Q: The target is a DUF4265 domain-containing protein from Gammaproteobacteria, with this sequence: MAAWQFKVCLIPKSWFDTNGKDVSSFYNTEGHYDVSFTWKNSTTNDVKDEVIKYYPLSESLDEDLLSFGCEKGTDVQVWYEKGKLEDIQFRIDIRGNFISDIEQIIAIAQKLFCVFFIPEQKCIVEPNIFEVISHLKKSNAYLFAKDPEQWFNSIEKHNN

The starting minibinder is: MEEALRRVRTIQRKYLSGSITLEQVVKDIAIVKPKAEEAGAEGVEEMYQELKAASEDPSISEEERVLLHVRLTKTMVDAIRAKIAQ

The predicted pose of the binder on its target:
């Protein structure tokens, strides 16, 4: 994932309504996240039709993956397993006009009855532009794009 | 075999989504590699060593790193799926 990309995952609003904001169940003992279990009872259809309104299909590297947009810019990945939806994630390029991308992913999330999971910040966020921008401004991608030299300096201090 | 398939498929998804690094892929592949070899996957050790070398070499492009990853994991998945179908 490029340093200028901010990752946002979708999870079903129905799962969030039942389980709340606690994301501890998303992480294994090695600290890696997986939200595929939140889709287990989902009947979400037409994901491709909603995403393609804003992001064109791109070349996919896996038979169970639909890829949209630009892998080095803003992209969308939709993962399936045996025909069942398992993951929808966005990587937003914050080097340019990311507001348009945020508006588009909010429209997609609302249409699909989803909320956001932000892995970097380990939080669930409602699909609201003020909420998303607030979290984006705290992201490593935003800090990198705004001041790459200051970002590199902060990493060096923490590695000590 | 079914568990091994699920593990390799998870590695594929996590790497292609940018959730894990190539270094983490190398560690995770090492754990499941013996099951793929048991299933009849050929050339896995050589491809694994090539992938590991790429993870340690910053001069290797992201495109090449992705291609090495895809080649190895697809080989492993194909062999495990063929074994399960028997």
């Amino acid at each position: 994932m490029a340093a200028w990309q901010f990752k946002v995952c979708l999870i079903p609003k129905s799962w969030f309504d039942t389980n709340g904001k606690d994301v501890s169940s998303f992480y294994n003992t090695e600290g890696h996240y997986d939200v595929s279990f939140t889709w287990k009872n989902s009947t979400t259809n037409d994901v491709k039709d909603e995403v393609i309104k804003y992001y064109p299909l791109s070349e996919s590297l896996d038979e169970d993956l639909l890829s949209f947009g630009c892998e080095k810019g803003t992209d969308v990945q939709v993962w399936y397993e045996k025909g069942k939806l398992e993951d929808i994630q966005f990587r937003i390029d914050i080097r340019g006009n990311f507001i348009s991308d945020i508006e588009q992913i909010i429209a997609i999330a609302q249409k699909l009855f989803c909320v956001f999971f932000i892995p970097e910040q380990k939080c669930i966020v409602e699909p609201n532009i003020f909420e998303v921008i607030s979290h984006l401004k705290k992201s490593n991608a935003y800090l990198f794009a705004k001041d790459p030299e200051q970002w590199f300096n902060s990493i060096e201090k923490h590695n000590n | 075999m079914e568990e091994a398939l699920r593990r390799v498929r998870t590695i594929q998804r996590k790497y292609l989504s940018g959730s894990i690094t190539l270094e983490q892929v190398v560690k995770d592949i090492a754990i499941v590699k013996p099951k793929a070899e048991e299933a009849g996957a050929e050339g896995v050790e050589e491809m694994y060593q090539e992938l590991k070398a790429a993870s340690e070499d910053p001069s290797i492009s992201e495109e090449e790193r992705v291609l090495l990853h895809v080649r190895l994991t697809k080989t492993m998945v194909d062999a495990i799926r063929a074994k399960i179908a028997q």

A: Every structure and binding effect discussed here is a computed prediction, not a measurement.

Q: Round 1 swaps binder glutamine 12 to phenylalanine and leucine 16 to methionine, both in helix 1. Gln12 grazes target Asp62 and Trp79; Leu16 rests against target Leu61 and Trp79, its backbone hydrogen-bonding to Gln77. Does the pair weaken or strengthen predicted association?

A: It weakens it greatly, so the starting design remains the reference, the best so far. No reliable bound arrangement emerges, and this round cannot separate the two swaps.

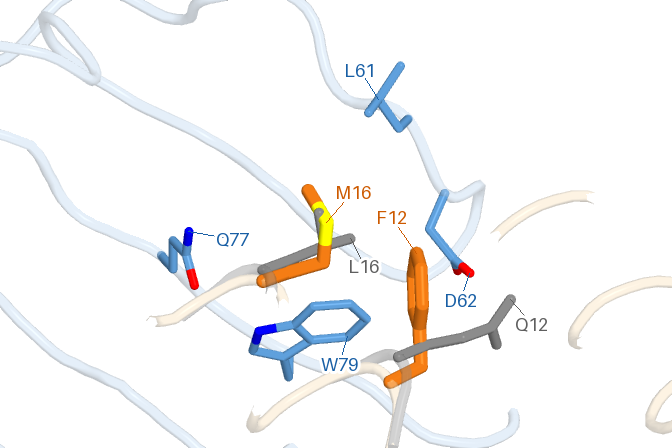
Glutamine 12 to phenylalanine and leucine 16 to methionine, old side chains gray and new ones orange, with target Leu61, Asp62, Gln77 and Trp79 in blue. Each close-up shows one of several predicted models, with close polar atoms joined by dashes; a bond that most other predictions lack is treated as absent in the text.

Q: Round 2 swaps glutamine 12 to tryptophan and, in helix 4, glutamate 63 to tyrosine. Binder Glu63 forms a salt bridge with target Lys72. Is the variant predicted to be affinity-enhancing, affinity-reducing or neutral?

A: Strongly affinity-reducing. The binder cannot be placed with confidence. A bulky ring at 12, the loss of a charge pair, or both may be responsible.

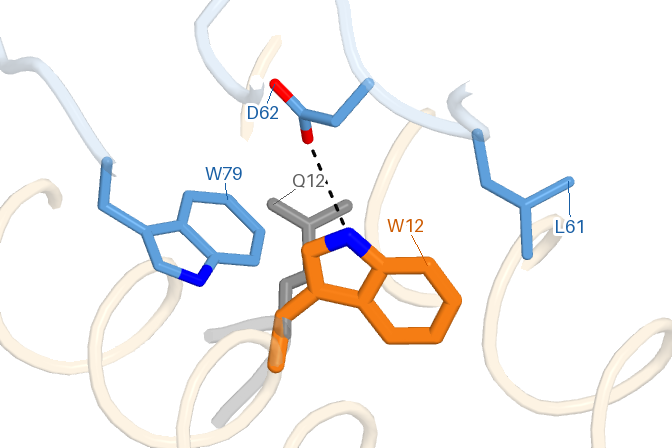
Glutamine 12 to tryptophan, with target Leu61, Asp62 and Trp79.

Q: Round 3 swaps arginine 81 to asparagine in helix 4, where the arginine pairs with target Glu63. How would you categorise it?

A: Affinity-reducing, by prediction. Asn81 makes no lasting target contact, probably because a short, neutral amide cannot replace arginine's reach and charge at this acidic loop.

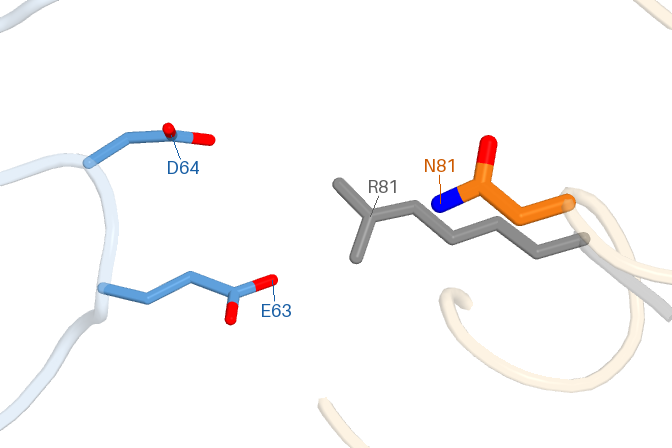
Arginine 81 to asparagine, with target Glu63 and Asp64.

Q: Round 4 swaps leucine 16 to methionine alone, where leucine touches target Leu61, Gln77 and Trp79. True or false: variant and reference bind about equally?

A: False; the variant is predicted to bind better and becomes the reference. Met16 keeps leucine's contacts, while binder Arg9 gains target Trp79 and the Tyr80 backbone, and binder Arg81 gains target Glu81. Flexible methionine may let the helix settle more snugly. This points to Phe12 as the trouble in round 1.

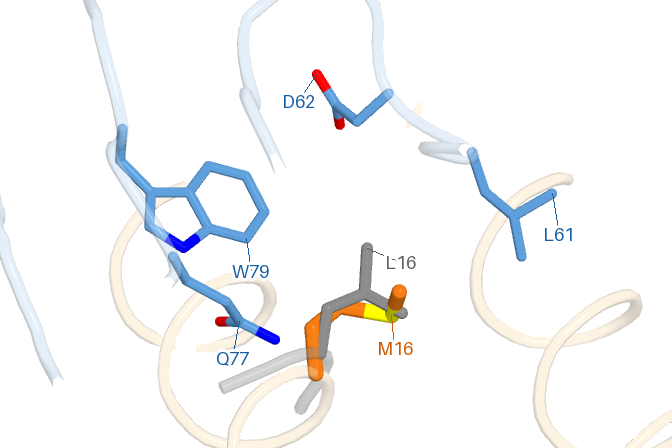
Leucine 16 to methionine, with target Leu61, Asp62, Gln77 and Trp79.

Q: Round 5 swaps arginine 7 to lysine and arginine 9 to tyrosine in helix 1. Arg7 brushes target Glu30. Arg9 salt-bridges target Asp62, Asp64 and Glu81, besides touching Trp79 and the Tyr80 backbone. Does this bind more tightly than the reference?

A: No; predicted binding is weaker. Lys7 still brushes Glu30, but Tyr9 contacts only Glu81, and binder Arg13 loses its bridge to target Asp34. New bonds from binder Arg6 and Gln12 do not compensate. Removing a positive charge among those acids is the likeliest cause.

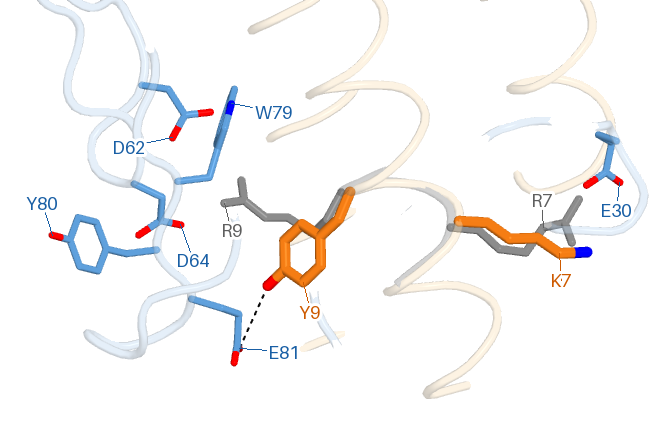
Arginine 7 to lysine and arginine 9 to tyrosine, with target Glu30, Asp62, Asp64 and Glu81.

Q: Round 6 pairs arginine 9 to tyrosine with glutamine 24 to serine. Gln24, in helix 2, leans on target His32. Is this neutral for binding?

A: No, it is predicted to be very detrimental, with no dependable placement on the target. Shortening residue 24 may compound the loss of the arginine's salt bridges, though neither swap is isolated.

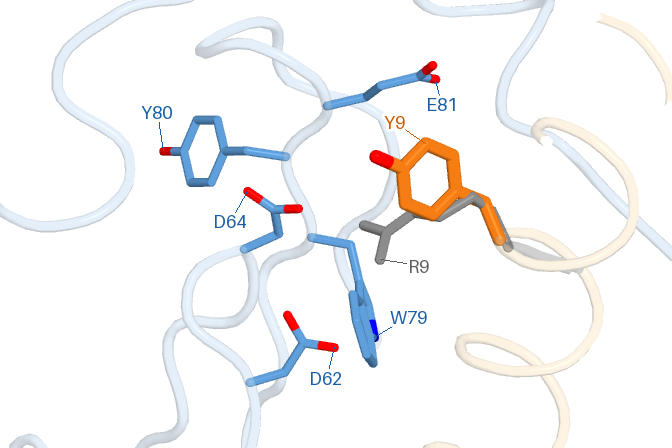
Arginine 9 to tyrosine, with target Asp62, Asp64, Trp79 and Glu81.

Q: Round 7 swaps only glutamine 12 to tyrosine, at that light contact with target Asp62 and Trp79. Does association weaken or strengthen?

A: It weakens sharply in the prediction. There is no trustworthy complex to inspect, but together with rounds 1 and 2, this suggests that large aromatic rings fit poorly here.

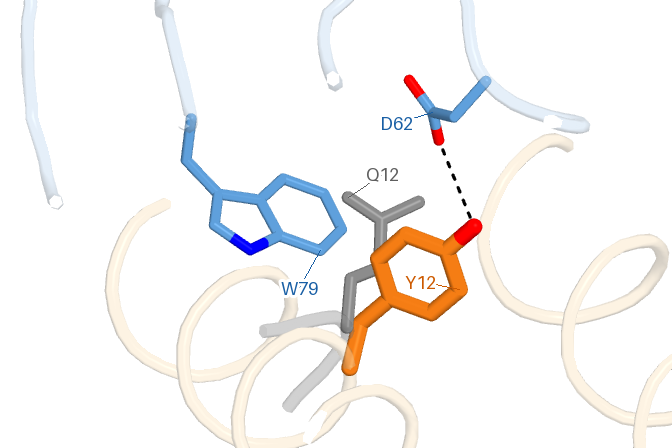
Glutamine 12 to tyrosine, with target Asp62 and Trp79.

Q: Round 8 swaps threonine 10 to valine in helix 1 and serine 19 to tyrosine in the following loop. Thr10 hydrogen-bonds to target Asp34, and Ser19 to target Lys7 and Tyr33. How would you classify the variant?

A: As predicted to enhance affinity, so both swaps join the reference. Val10 sits against Asp34, and Tyr19 against target Tyr33 and Pro119. The ring's broader packing may outweigh the lost hydrogen bonds, but neither swap can take sole credit.

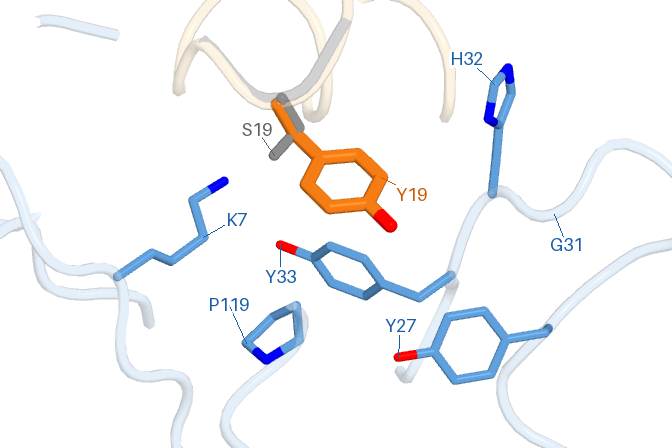
Serine 19 to tyrosine, with target Lys7, Tyr33 and Pro119.

Q: Round 9 swaps valine 10 to asparagine, where valine rests on target Asp34. Affinity-enhancing, affinity-reducing or affinity-neutral?

A: Affinity-enhancing, as modelled, and Asn10 is carried forward. It keeps that packing and hydrogen-bonds to the backbone of target Tyr33, although binder Arg6 loses a bridge to Asp34. An amide probably suits this polar loop better than a hydrocarbon does.

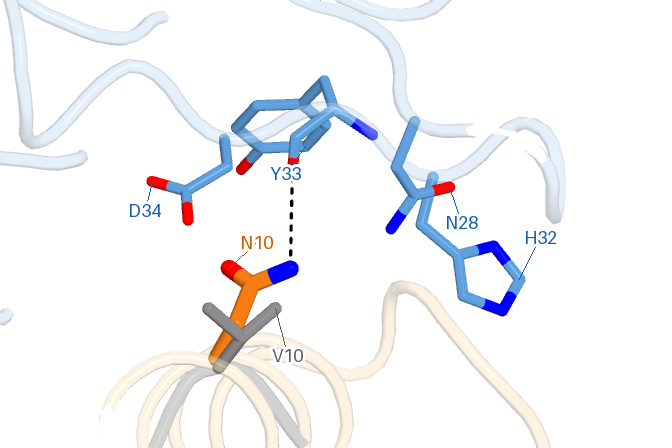
Valine 10 to asparagine, with target Asn28, His32, Tyr33 and Asp34.

Q: Round 10 swaps arginine 9 to leucine, where arginine still bridges target Asp62, Asp64 and Glu81. Claim: variant and reference bind about equally. True or false?

A: False; predicted binding is far worse. Leu9 merely skims target Leu61. Binder Asn10 also loses its bond to target Tyr33, and binder Arg13 its hold on target Asp34 and Asp87. Arg9 appears to anchor the helix through charge pairing that leucine cannot supply.

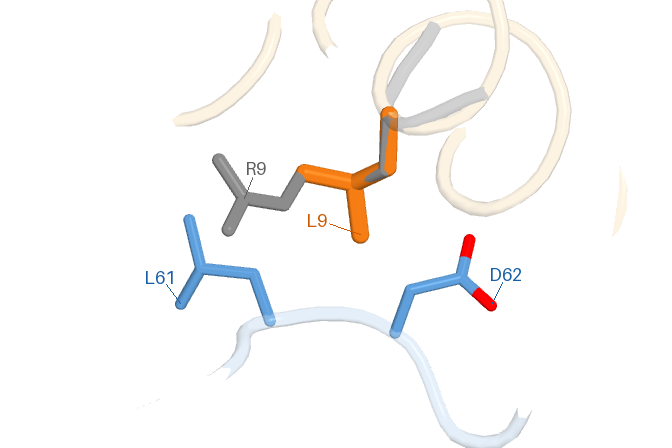
Arginine 9 to leucine, the old binder overlaid on the new pose, with target Leu61 and Asp62.

Q: Round 11 swaps glutamine 12 to histidine. In the current reference, Gln12 lies against target Trp79. Does the variant bind more tightly?

A: No; computed binding is weaker. His12 keeps Trp79 and hydrogen-bonds to target Asp62, but binder Arg9 loses both partners, and binder Arg13 loses target Asp87. The ring seems to gain its bond at a more valuable neighbour's expense.

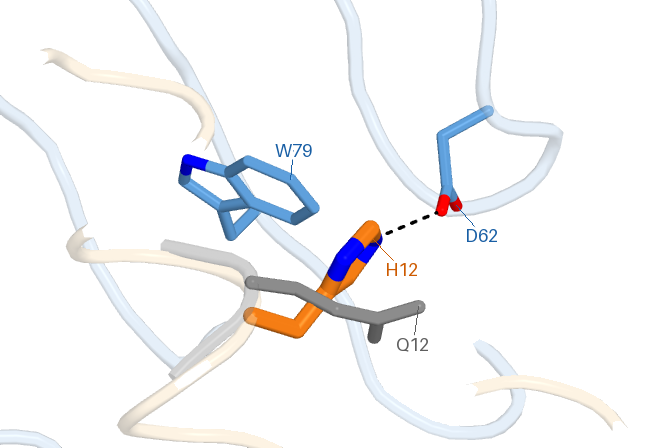
Glutamine 12 to histidine, with target Asp62 and Trp79.

Q: Round 12 swaps glutamine 24 to isoleucine, where glutamine leans on target His32. Is that a neutral change?

A: Yes, predicted binding is about the same, and the reference keeps Gln24. Ile24 only grazes His32, suggesting that close packing here contributes little.

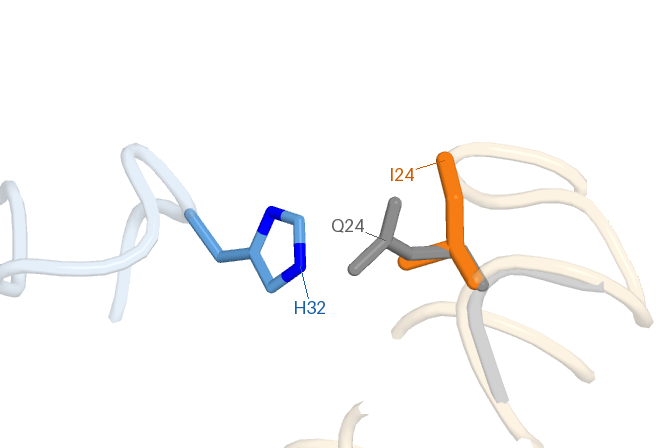
Glutamine 24 to isoleucine, with target His32.

Q: Round 13 swaps lysine 14 to methionine in helix 1. Lys14 lies along target Tyr33 and hydrogen-bonds to its backbone. Does this weaken or strengthen association?

A: Neither, by prediction, so Lys14 stays. Met14 settles against target His32 instead, perhaps trading one modest contact for another.

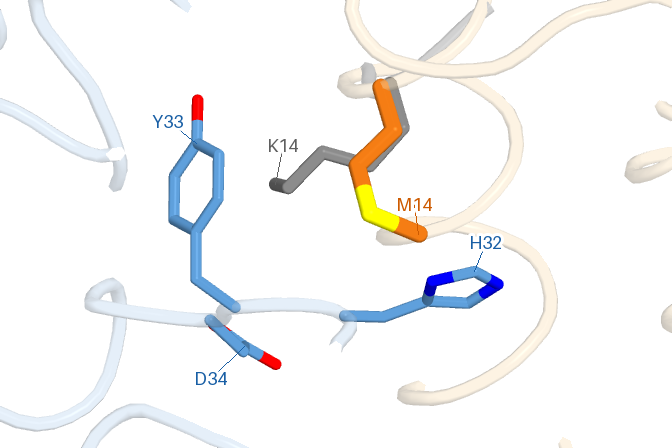
Lysine 14 to methionine, with target His32, Tyr33 and Asp34.

Q: Round 14 swaps asparagine 10 to valine and glutamate 62 to isoleucine. Asn10 touches target Tyr33 and Asp34; binder Glu62, in helix 4, has no consistent target partner. Enhancing, reducing or neutral?

A: Predicted affinity is greatly reduced. Val10 keeps Asp34 but lacks the Tyr33 bond, and Ile62 finds no stable partner either. Binder Ser17 gains contacts with target Lys7 and Gln89, to no avail. Undoing round 9 probably explains some of the drop; Ile62 may add to it, but the contacts do not show how.

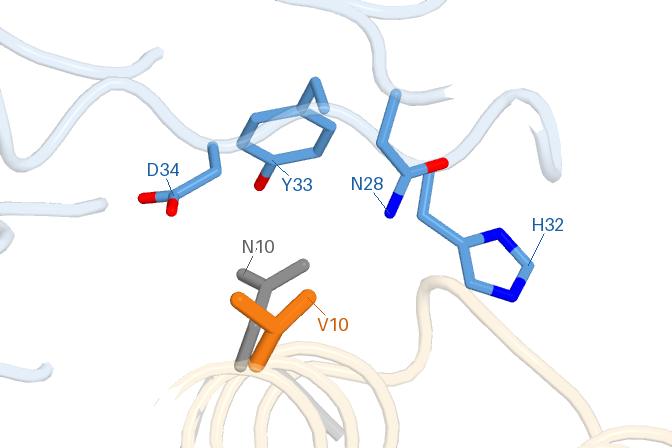
Asparagine 10 to valine, with target Asn28, His32, Tyr33 and Asp34.

Q: Round 15 swaps serine 17 to threonine at the end of helix 1. Ser17 hydrogen-bonds to target Lys7 and Gln89 and, through its backbone, to Arg91. Which category does this fall in?

A: Affinity-reducing, as computed. Thr17 keeps the Gln89 and Arg91 bonds and presses against Gln89, but loses Lys7. Its extra methyl may keep the hydroxyl from serving both partners.

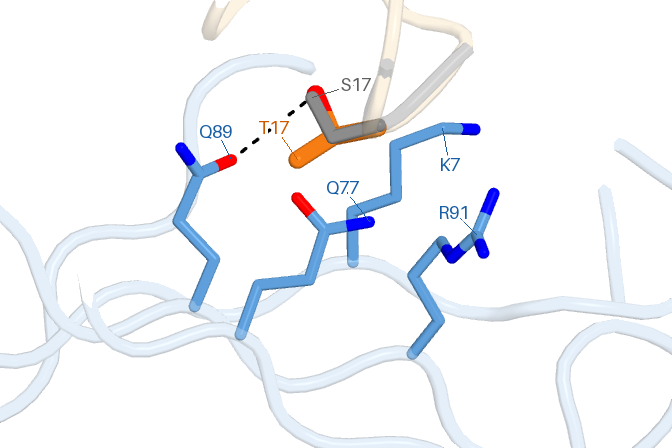
Serine 17 to threonine, with target Lys7, Gln77, Gln89 and Arg91.

Q: Round 16 combines glutamine 12 to histidine with valine 77 to isoleucine. Gln12 touches target Trp79; binder Val77, in helix 4, makes no persistent target contact. True or false: binding roughly matches the reference?

A: False; it is predicted to be worse. As in round 11, His12 contacts target Asp62 and Trp79 while binder Arg9 loses them and shifts toward target Glu81 and Glu86. Ile77 gains no firm contact, so histidine is the likely cause.

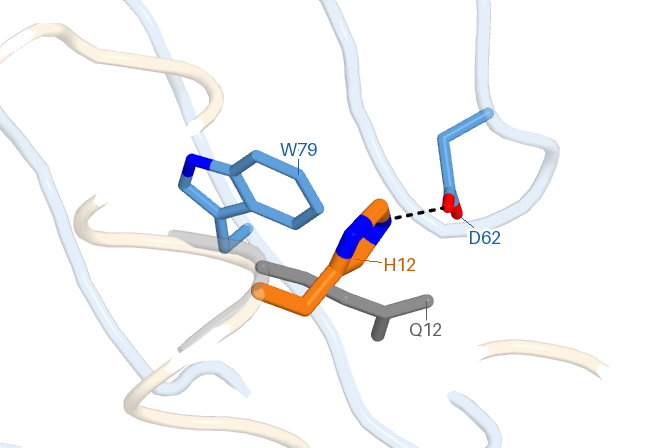
Glutamine 12 to histidine, with target Asp62 and Trp79.

Q: Round 17 swaps asparagine 10 to isoleucine, where asparagine meets target Asp34 and the Tyr33 backbone. Does this bind more tightly than the reference?

A: No; modelled binding is weaker. Ile10 rests on Asp34, but its side chain cannot hydrogen-bond. As with valine, that loss apparently outweighs gains elsewhere, here binder Arg6 with target Asp34 and binder Ser17 with target Lys7.

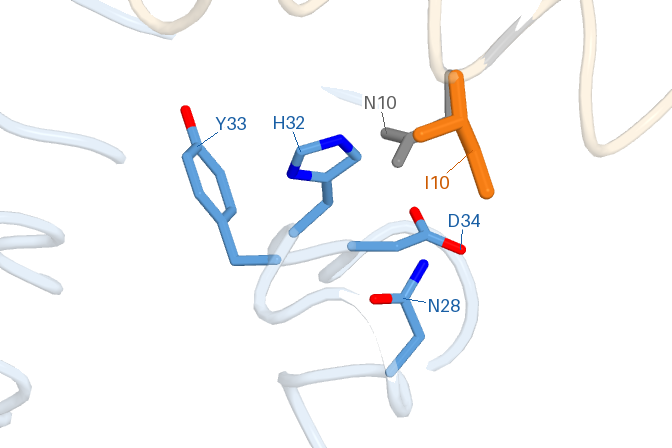
Asparagine 10 to isoleucine, with target Asn28, His32, Tyr33 and Asp34.

Q: Which design is best overall?

A: The round 9 design, predicted to bind far better than the start, with a confidently modelled interface. Its net swaps are threonine 10 to asparagine, leucine 16 to methionine and serine 19 to tyrosine.

Its sequence is: MEEALRRVRNIQRKYMSGYITLEQVVKDIAIVKPKAEEAGAEGVEEMYQELKAASEDPSISEEERVLLHVRLTKTMVDAIRAKIAQ

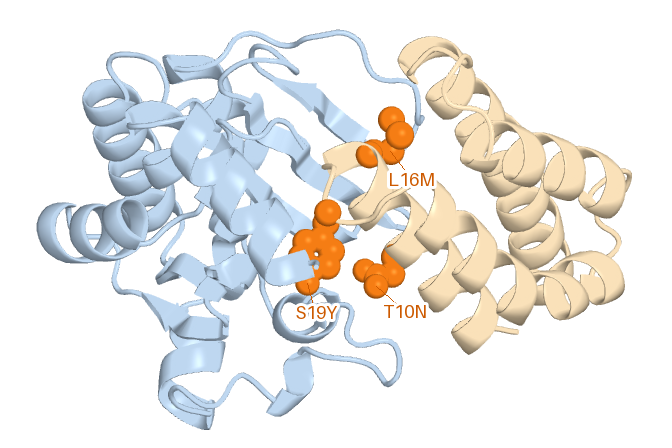
The final complex, target pale blue and binder pale orange, with side chains that differ from the start as orange spheres.

Q: What does this target want from a binder?

A: The predictions favor an interface carried by helix 1, with long, positive side chains facing the target's acids. Binder Arg9 meets target Asp62, Asp64 and Glu81, supported by binder Arg81 from helix 4. Binder Arg13, never swapped, bridges target Asp34 and Glu86.

Around those charges, they favor methionine at binder position 16 against target Trp79, asparagine at 10 for the target's Tyr33 backbone, and a small serine at 17 between target Lys7 and Gln89. Tyrosine at 19 appears to suit target Tyr33, though it is never tested alone. Binder positions 14 and 24 tolerate methionine and isoleucine respectively.

The predictions argue against removing the binder's charge at 9 or 81, replacing its Asn10 with a hydrophobic residue, branching at 17, or putting a ring at 12, where a light contact does not mean room to spare.